An arginine-rich surface poses a chemical puzzle: a binder must compete with water for charged groups while also fitting the nonpolar side chains among them. The site here, formed by strands and loops of a methyltransferase domain-containing protein from an Acidobacteriota bacterium, is such a surface. The binder is a nanobody. All structures and binding effects described here are computed, and none is measured.

Target sequence: MLRVTREELLDHDLGTEEEVRASLEDLWRINRRLGGVSSNLKLLERFFAKTGPHAVRVLDVGAGDARLARRLREKLAAQKIRADIVALDRRPSHLGMSVNGDRLPSVAADVFRLPFRNEAFDVVMCNLFFHHFSGETARDLLGRMADAAREAVLVNDLERHWLAYSFIRCARPFARSRITRHDGPASVRQAYTRPELEALVREAGFMLFETMRLSPFRWGLILWKA

Starting nanobody: QVQLQESGGGSVQAGGSLRLSCVASGSLSDGDMLDWYRQAPGKQRELVAGIFGEDRAIYGDFVKGRFTISRDNAKNTVYLQMDSLKPEDTAVYYCAALIIYDNGKVYDYWGHGTQVTVSS

The predicted pose of the binder on its target:
């Protein structure tokens, strides 16, 4: 299946506030049902297996309304690991409304111009975000995230596979938002295979990394900062 | 606009202790990243300690348990307790605050610095 880059409606905020909110709800449901929380925990567990459990400052790039990040913080806390997470998204409308004192610190910024000092975070992560970028832009993104990380960059994204595409196409009638019905298939067509990802990482100049299968149609990447 | 003012620097013999203070002109929140940096003559600035959230602290590798960062939100103050000081700790120490505002904007504020000198 050949990789095809397409514009996603959510990335450009091309909908009413109600449509954007509904699309963010659809994304949360997809993350829950397709192992979004469990796959990110698996990636974090691999990180902690090498580093030992410790408290971490985390930047979540492309966080949307940050529900996944809040859930990950809860799951880590149940394991006695504190994660202080900052949510970053390009669009302020995606960062959502505060939830009675449980809101994460939230930054509206361009991912290519992160407003942080180098190594401000122990871990920089993104989920279902990296597939939007290709070529030099994707390599530049890895570099920006790596500059902000002290220990590692963690990337969790879809693997491009015709079965995943077919499944998402068949699930379209159950999505609440027209944004999700459009963006779901586009995301699979934009996804990387693991060999493509590994080649891109080496081309970006990273030598200390590992990739892994997180679920049937998700890969994980850890870039190690020495 | 936030202003940061360091104090508590000075001269001390090796093995001694100092406590640095940094007072912010505005209210600090748990979402703000509060750090101490240092710069020795001819060297780049380096992270000494940082605090994020209520009491989550990180430290530069050279600290090796000798320093402790803390905060007092009621006084808008960040502290750096420095124990077992070595001559290599001689530097200008800077307070820095990365403030995240409700509109999602981020600003990085720096104090003027305070000199710490550790004699052999």
């Amino acid at each position: 299946m050949l990789r095809v880059t397409r514009e996603e409606l959510l990335d450009h905020d091309l909908g009413t506030e109600e449509e954007v909110r509904a699309s963010l709800e659809d994304l949360w449901r997809i993350n829950r049902r397709l192992g979004g929380v469990s796959s990110n925990l698996k990636l974090l567990e691999r990180f902690f297996a090498k580093t030992g459990p410790h408290a971490v400052r985390v930047l979540d790039v492309g966080a949307g309304d940050a529900r996944l990040a809040r859930r990950l913080r809860e799951k880590l806390a149940a394991q006695k690991i504190r994660a202080d997470i900052v949510a970053l998204d390009r669009r302020p409308s995606h960062l959502g409304m505060s939830v009675n004192g449980d809101r994460l610190p939230s930054v509206a910024a361009d991912v290519f111009r992160l407003p942080f000092r180098n190594e401000a975070f122990d871990v920089v992560m993104c989920n279902l975000f990296f597939h939007h970028f290709s070529g030099e832009t994707a390599r530049d993104l890895l570099g920006r995230m790596a500059d902000a990380a002290r220990e590692a960059v963690l990337v969790n994204d879809l693997e491009r596979h015709w079965l995943a595409y077919s499944f998402i196409r068949c699930a379209r009638p159950f999505a609440r938002s027209r944004i999700t019905r459009h963006d779901g298939p586009a995301s699979v067509r934009q996804a990387y295979t693991r060999p493509e990802l590994e080649a891109l990482v080496r081309e970006a100049g990273f030598m200390l990394f590992e990739t892994m299968r997180l679920s049937p149609f998700r890969w994980g990447l850890i870039l190690w900062k020495a | 606009q936030v202003q940061l003012q360091e104090s508590g620097g000075g001269s001390v013999q090796a093995g001694g202790s100092l406590r640095l203070s940094c007072v912010a002109s505005g209210s600090l929140s748990d979402g703000d990243m509060l750090d101490w940096y240092r710069q020795a003559p001819g060297k780049q600035r380096e992270l000494v300690a940082g605090i994020f959230g209520e009491d989550r602290a990180i430290y530069g590798d050279f600290v090796k348990g000798r320093f402790t960062i803390s905060r007092d939100n009621a006084k808008n103050t960040v502290y750096l307790q420095m124990d077992s000081l070595k001559p290599e700790d001689t530097a200008v120490y800077y307070c820095a605050a990365l403030i995240i505002y409700d509109n999602g904007k981020v600003y990085d504020y720096w104090g003027h610095g305070t000199q710490v000198t550790v004699s052999s």

Numbering runs sequentially along each chain, without an antibody scheme. Each candidate is made from, and compared with, the template, meaning the best design so far. Mutated residues always belong to the binder.

## Candidate 1

Problem: Arg56 in CDR2 rests against target Ala55, Arg82 and Asp84. What does isoleucine in its place do?

Solution: It is predicted to impair binding greatly, and the template stays. No reliable pose emerges, but a nonpolar branch may suit these charged neighbours poorly.

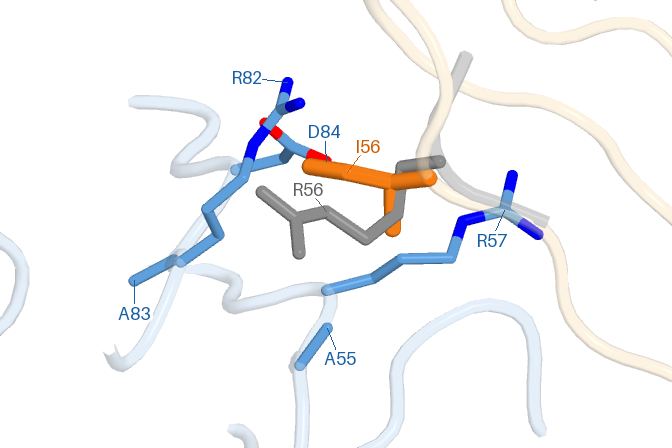
Isoleucine (orange) in place of Arg56 (gray), overlaid on the template's pose near target Ala55, Arg82 and Asp84 (blue). These views use one predicted model apiece and draw its polar contacts as dashes; a bond that most other predictions lack is treated as absent in the text.

## Candidate 2

Problem: Met33 in CDR1 contacts target Phe121, and Ala96 in CDR3 grazes target Arg117. What follows from isoleucine in place of Met33 and aspartate in place of Ala96?

Solution: The pair is predicted to diminish binding sharply and is dropped. With no dependable structure, contacts cannot explain why.

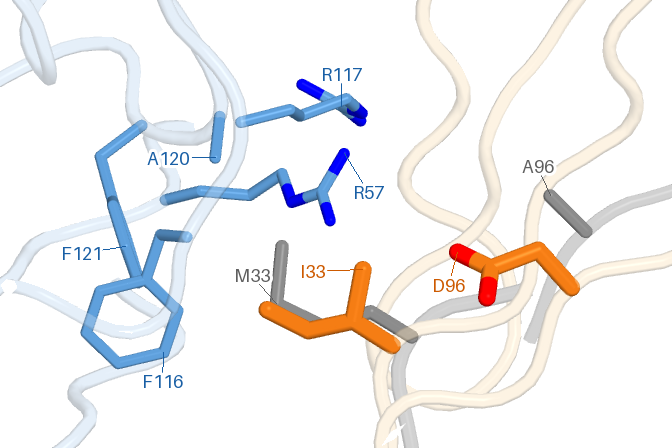
Isoleucine in place of Met33 and aspartate in place of Ala96, near target Arg117 and Phe121.

## Candidate 3

Problem: How does asparagine fare in place of Arg56, beside target Ala55, Arg82 and Asp84?

Solution: It is predicted to boost binding greatly, and this becomes the template. Asn56 touches target Arg82 and hydrogen-bonds to Asp84 and the Val56 backbone, while binder Met33 gains contact with target Arg57. A short, neutral amide probably supplies these bonds without repelling Arg82.

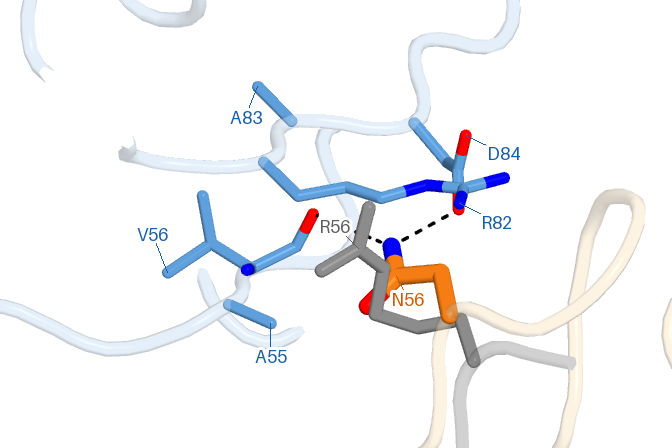
Asparagine in place of Arg56, with target Val56, Arg82 and Asp84.

## Candidate 4

Problem: Met33 touches target Arg57, Ala120 and Phe121, while Asn56 bonds to target Val56 and Asp84. What about isoleucine in place of Met33 with arginine in place of Asn56?

Solution: Together they are predicted to impair binding severely, so neither is kept. Ile33 retains only Phe121, and Arg56 merely brushes target Arg82 and Asp84. The lost hydrogen bonds may contribute.

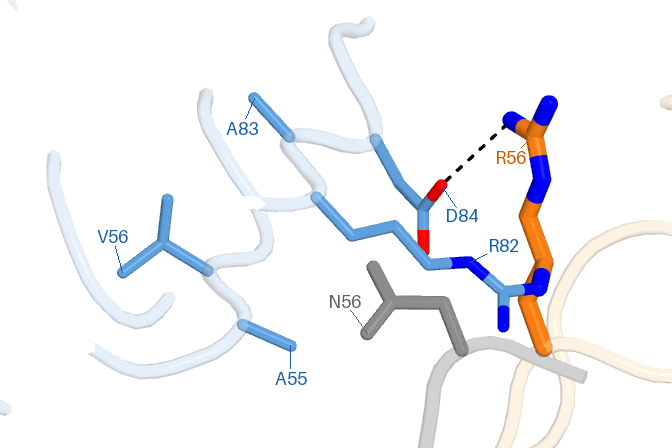
Arginine in place of Asn56, with target Val56, Arg82 and Asp84.

## Candidate 5

Problem: In CDR3, Ala97 skims target Arg117, and Val106 nestles against target Val107, Pro115 and Phe116. How do serine in place of Ala97 and tryptophan in place of Val106 fare?

Solution: They are predicted to diminish binding greatly and are discarded. The pose is uncertain; tryptophan may be too bulky, though serine could share the blame.

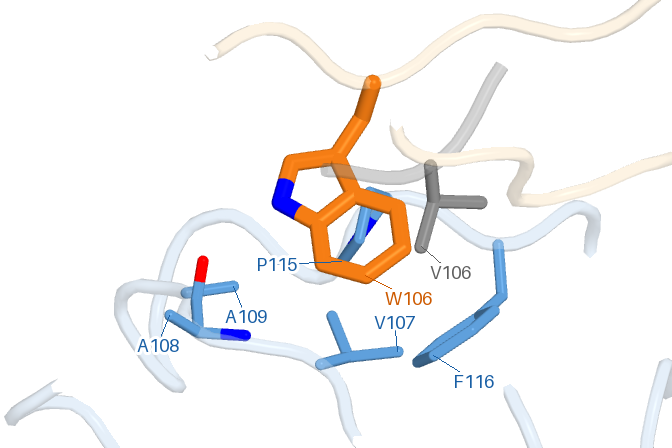
Tryptophan in place of Val106, overlaid on the template's pose near target Val107, Pro115 and Phe116.

## Candidate 6

Problem: Asp55 in CDR2 forms a salt bridge with target Arg82, and Gly104 in CDR3 hydrogen-bonds to target Ala108, backbone to backbone. What do asparagine in place of Asp55 and proline in place of Gly104 do?

Solution: The template stays, as these mutations are predicted to impair binding heavily. No trustworthy pose results. Asparagine removes a charge, while proline restricts the backbone and lacks an amide hydrogen; either could matter.

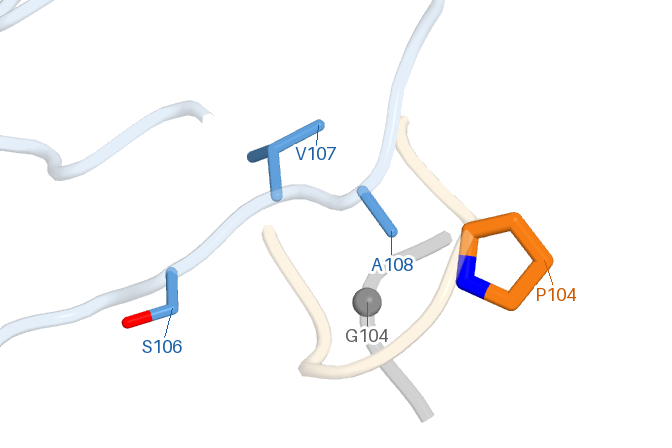
Proline in place of Gly104, with target Ser106, Val107 and Ala108.

## Candidate 7

Problem: Gly53 in CDR2 lightly touches target Arg82 and Asp84, and Leu98 in CDR3 lies against target Phe116 and Arg117. What comes of glutamine in place of Gly53 and aspartate in place of Leu98?

Solution: This combination is predicted to diminish binding steeply and is set aside. Its placement is unresolved, but crowding at 53 or burying a charge at 98 could be costly.

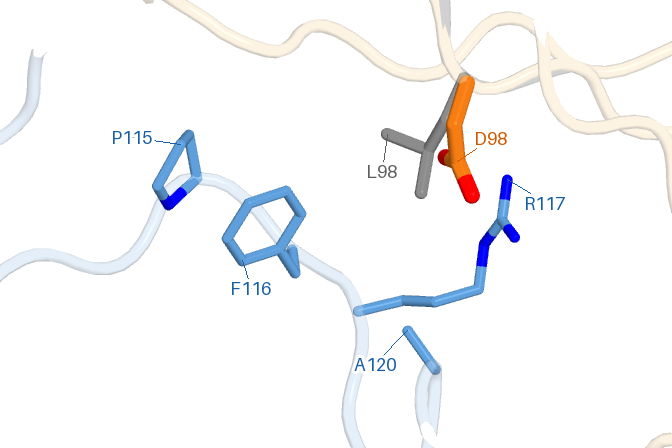
Aspartate in place of Leu98, overlaid on the template's pose near target Phe116 and Arg117.

## Candidate 8

Problem: Phe52 in CDR2 sits against target Arg57, Asp84, Val86 and Pro105. What is the effect of tyrosine in its place?

Solution: One added hydroxyl is predicted to impair binding greatly, so phenylalanine remains. There is no convincing pose; perhaps the hydroxyl lacks room or a bonding partner.

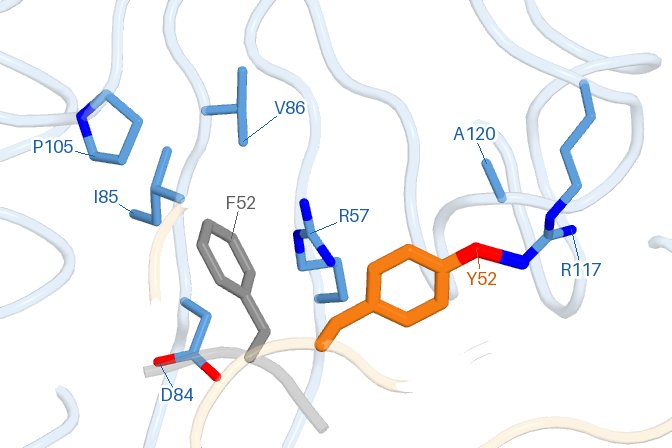
Tyrosine in place of Phe52, with target Arg57, Asp84, Val86 and Pro105.

## Candidate 9

Problem: Ile58 in CDR2 contacts target Arg57, and Val106 meets target Val107, Pro115 and Phe116. What happens with valine in place of Ile58 and lysine in place of Val106?

Solution: The two are predicted to diminish binding sharply, and neither carries forward. No reliable complex emerges. Lysine's charge plausibly suits the nonpolar patch poorly, although its effect is not isolated.

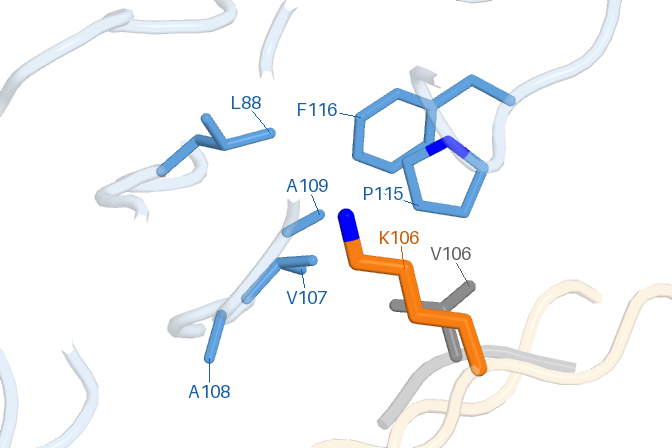
Lysine in place of Val106, overlaid on the template's pose near target Val107, Pro115 and Phe116.

## Candidate 10

Problem: Gly31 in CDR1 grazes target Pro105, and Ile58 leans on target Arg57. What about serine in place of Gly31 with arginine in place of Ile58?

Solution: This pair is predicted to improve binding and enters the template. Ser31 settles against Pro105. Arg58 still touches Arg57, forms a salt bridge with target Asp122 and hydrogen-bonds to the target's Ala120 backbone. Binder Leu47 and Asp108 gain packing against target Arg150 and Arg117, respectively. Together these gains seem to outweigh placing a positive charge near Arg57 and Arg150.

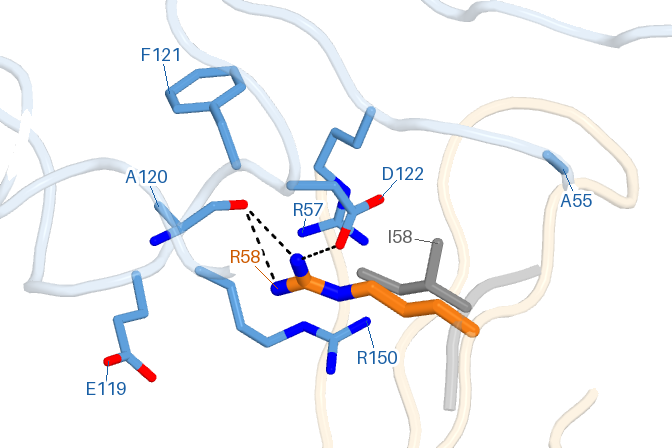
Arginine in place of Ile58, with target Arg57, Ala120, Asp122 and Arg150.

## Candidate 11

Problem: Asn56 now touches target Arg82 and hydrogen-bonds to Asp84. What does arginine in its place do alone?

Solution: The reversal is predicted to diminish binding, so asparagine stays. Arg56 contacts only target Ala55, suggesting that the bond to Asp84 matters.

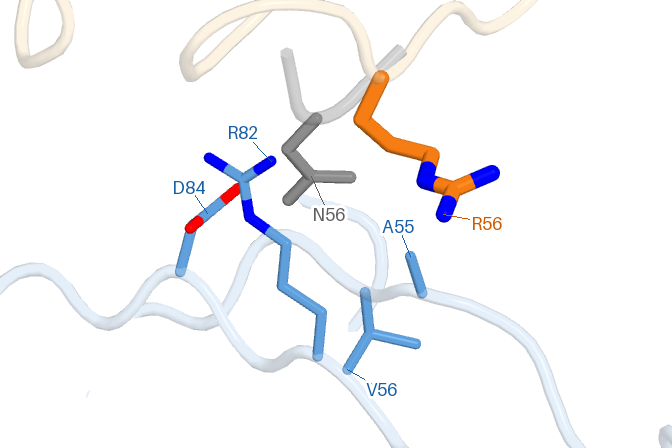
Arginine in place of Asn56, with target Ala55, Arg82 and Asp84.

## Candidate 12

Problem: Leu34 in CDR1 brushes target Arg57, and Asp108 in CDR3 lies against target Arg117 in a salt bridge. How do proline in place of Leu34 and alanine in place of Asp108 fare?

Solution: They are predicted to impair binding severely and are dropped. The pose is unclear, but alanine cannot form the salt bridge, and proline may distort the backbone.

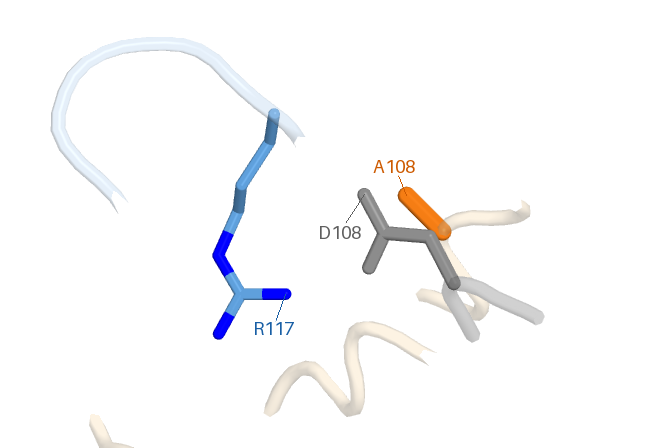
Alanine in place of Asp108, overlaid on the template's pose near target Arg117.

## Candidate 13

Problem: Met33 contacts target Arg57, Ala120 and Phe121. What does isoleucine in its place do alone?

Solution: Predicted binding is essentially unchanged, and the template stays. Ile33 keeps Arg57 and Phe121, which apparently suffices. This points toward the partner mutations in candidates 2 and 4, although their templates differ.

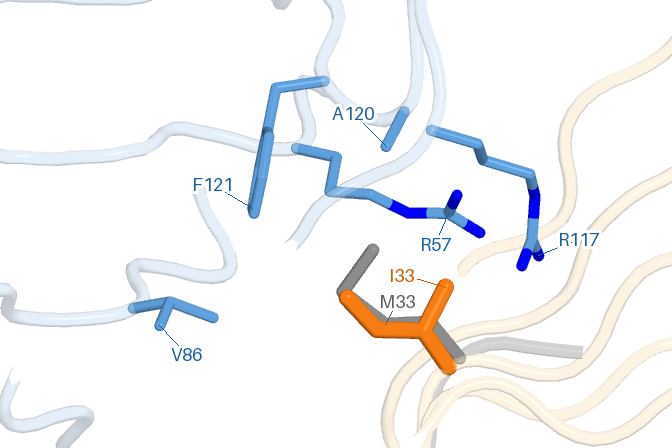
Isoleucine in place of Met33, with target Arg57, Ala120 and Phe121.

## Candidate 14

Problem: Leu98 rests on target Phe116 and Arg117. How does aspartate in its place fare alone?

Solution: It is predicted to diminish binding greatly, so leucine remains. Asp98 forms a salt bridge with Arg117 but loses leucine's packing. Elsewhere in the binder, Met33 and Arg58 gain contacts, while Leu47 and Asp108 lose packing. The new ion pair probably cannot repay stripping water from a carboxylate beside Phe116.

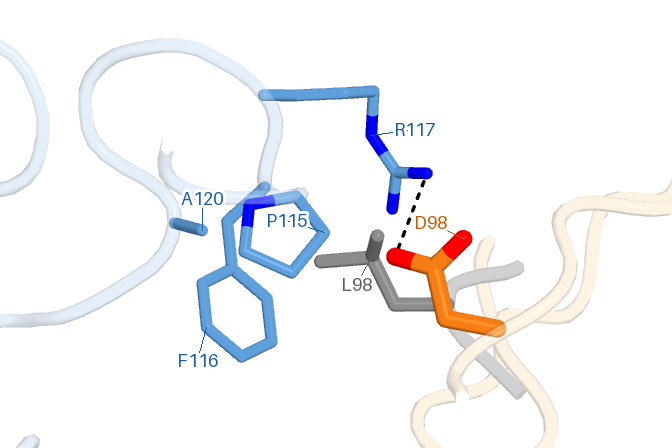
Aspartate in place of Leu98, with target Phe116 and Arg117.

## Candidate 15

Problem: Glu54 in CDR2 skims target Arg82, while Asn56 touches it and bonds to target Asp84. What follows from proline in place of Glu54 and serine in place of Asn56?

Solution: Binding is predicted to hold steady, and neither mutation is adopted. Pro54 remains peripheral, while Ser56 keeps the Arg82 contact and Asp84 hydrogen bond, suggesting that another small polar residue can serve.

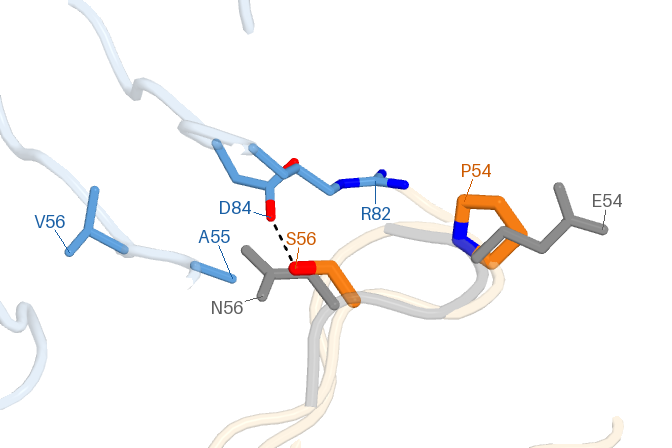
Proline in place of Glu54 and serine in place of Asn56, with target Arg82 and Asp84.

## Candidate 16

Problem: Phe52 contacts target Arg57, Asp84 and Val86, and Tyr101 in CDR3 grazes target Ser106. What do methionine in place of Phe52 and glutamine in place of Tyr101 do?

Solution: Jointly they are predicted to boost binding, and both enter the template. Met52 keeps Arg57 and Asp84; Gln101 still only grazes Ser106. Binder Asn56 trades target Arg82 for Ala55 and a Val56 backbone bond, binder Met33 takes over target Phe116 from Leu98, and binder Asp108 loses some packing. Flexible methionine may let its neighbours resettle, but neither mutation can be credited alone.

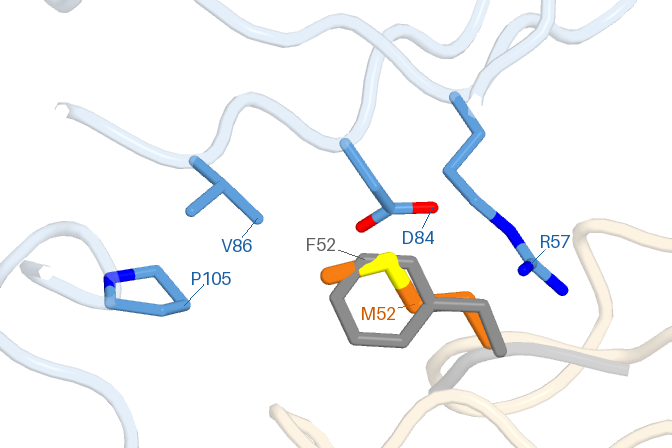
Methionine in place of Phe52, with target Arg57, Asp84 and Val86.

## Candidate 17

Problem: Tyr109 in CDR3 makes no lasting target contact. What does threonine in its place do?

Solution: The mutation leaves predicted binding about level and is not kept. Binder Leu34 gains a backbone hydrogen bond to target Arg57, but Thr109 also lacks a steady partner, which probably explains the indifference.

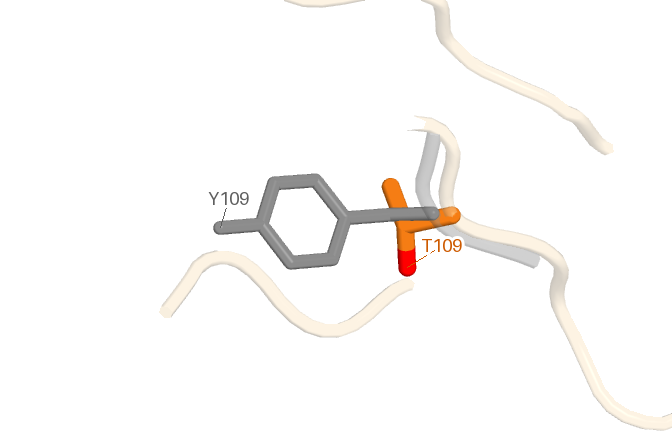
Threonine in place of Tyr109, with no target residue close enough to show.

## What this target wants

Candidate 16 is the best overall and is predicted to improve binding greatly over the start, with a confidently modelled interface. It carries Ser31, Met52, Asn56, Arg58 and Gln101.

Final nanobody: QVQLQESGGGSVQAGGSLRLSCVASGSLSDSDMLDWYRQAPGKQRELVAGIMGEDNARYGDFVKGRFTISRDNAKNTVYLQMDSLKPEDTAVYYCAALIIQDNGKVYDYWGHGTQVTVSS

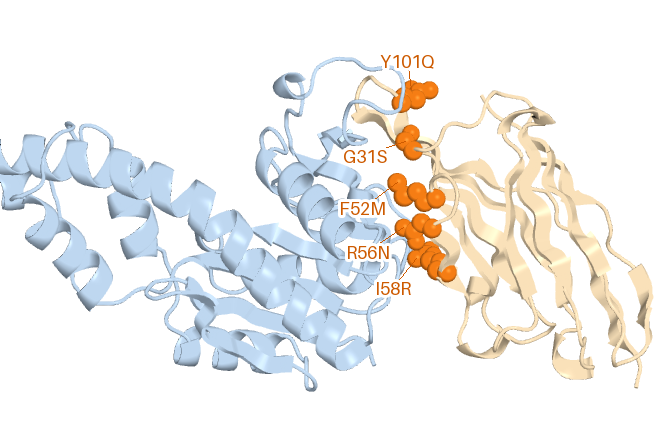
The whole final complex, with the target pale blue, the binder pale orange and mutated side chains as orange spheres.

The predictions favor a binder that meets the target's arginines with aspartates: Asp35 with Arg57 and Arg117, Asp55 with Arg82, and Asp108 with Arg117, which the binder's framework Tyr37 and Trp110 also flank. They favor a small polar residue at 56 that bonds to target Asp84. Arginine at 58, reaching target Asp122, and methionine at 52 are also favored, though each is tested only alongside another mutation.

Nonpolar binder residues carry much of the rest: methionine or isoleucine at 33 against target Phe121, leucine at 98 against target Arg117, and Ile100 and Val106 around target Val107. Binder Gly104 adds a backbone hydrogen bond.

The predictions disfavor isoleucine or arginine at 56, tyrosine at 52 and aspartate at 98, even though that aspartate gains a salt bridge. Paired mutations also caution, less directly, against bulk or charge at 106, aspartate at 96, proline at 34 or 104, and removing the charge at 55 or 108.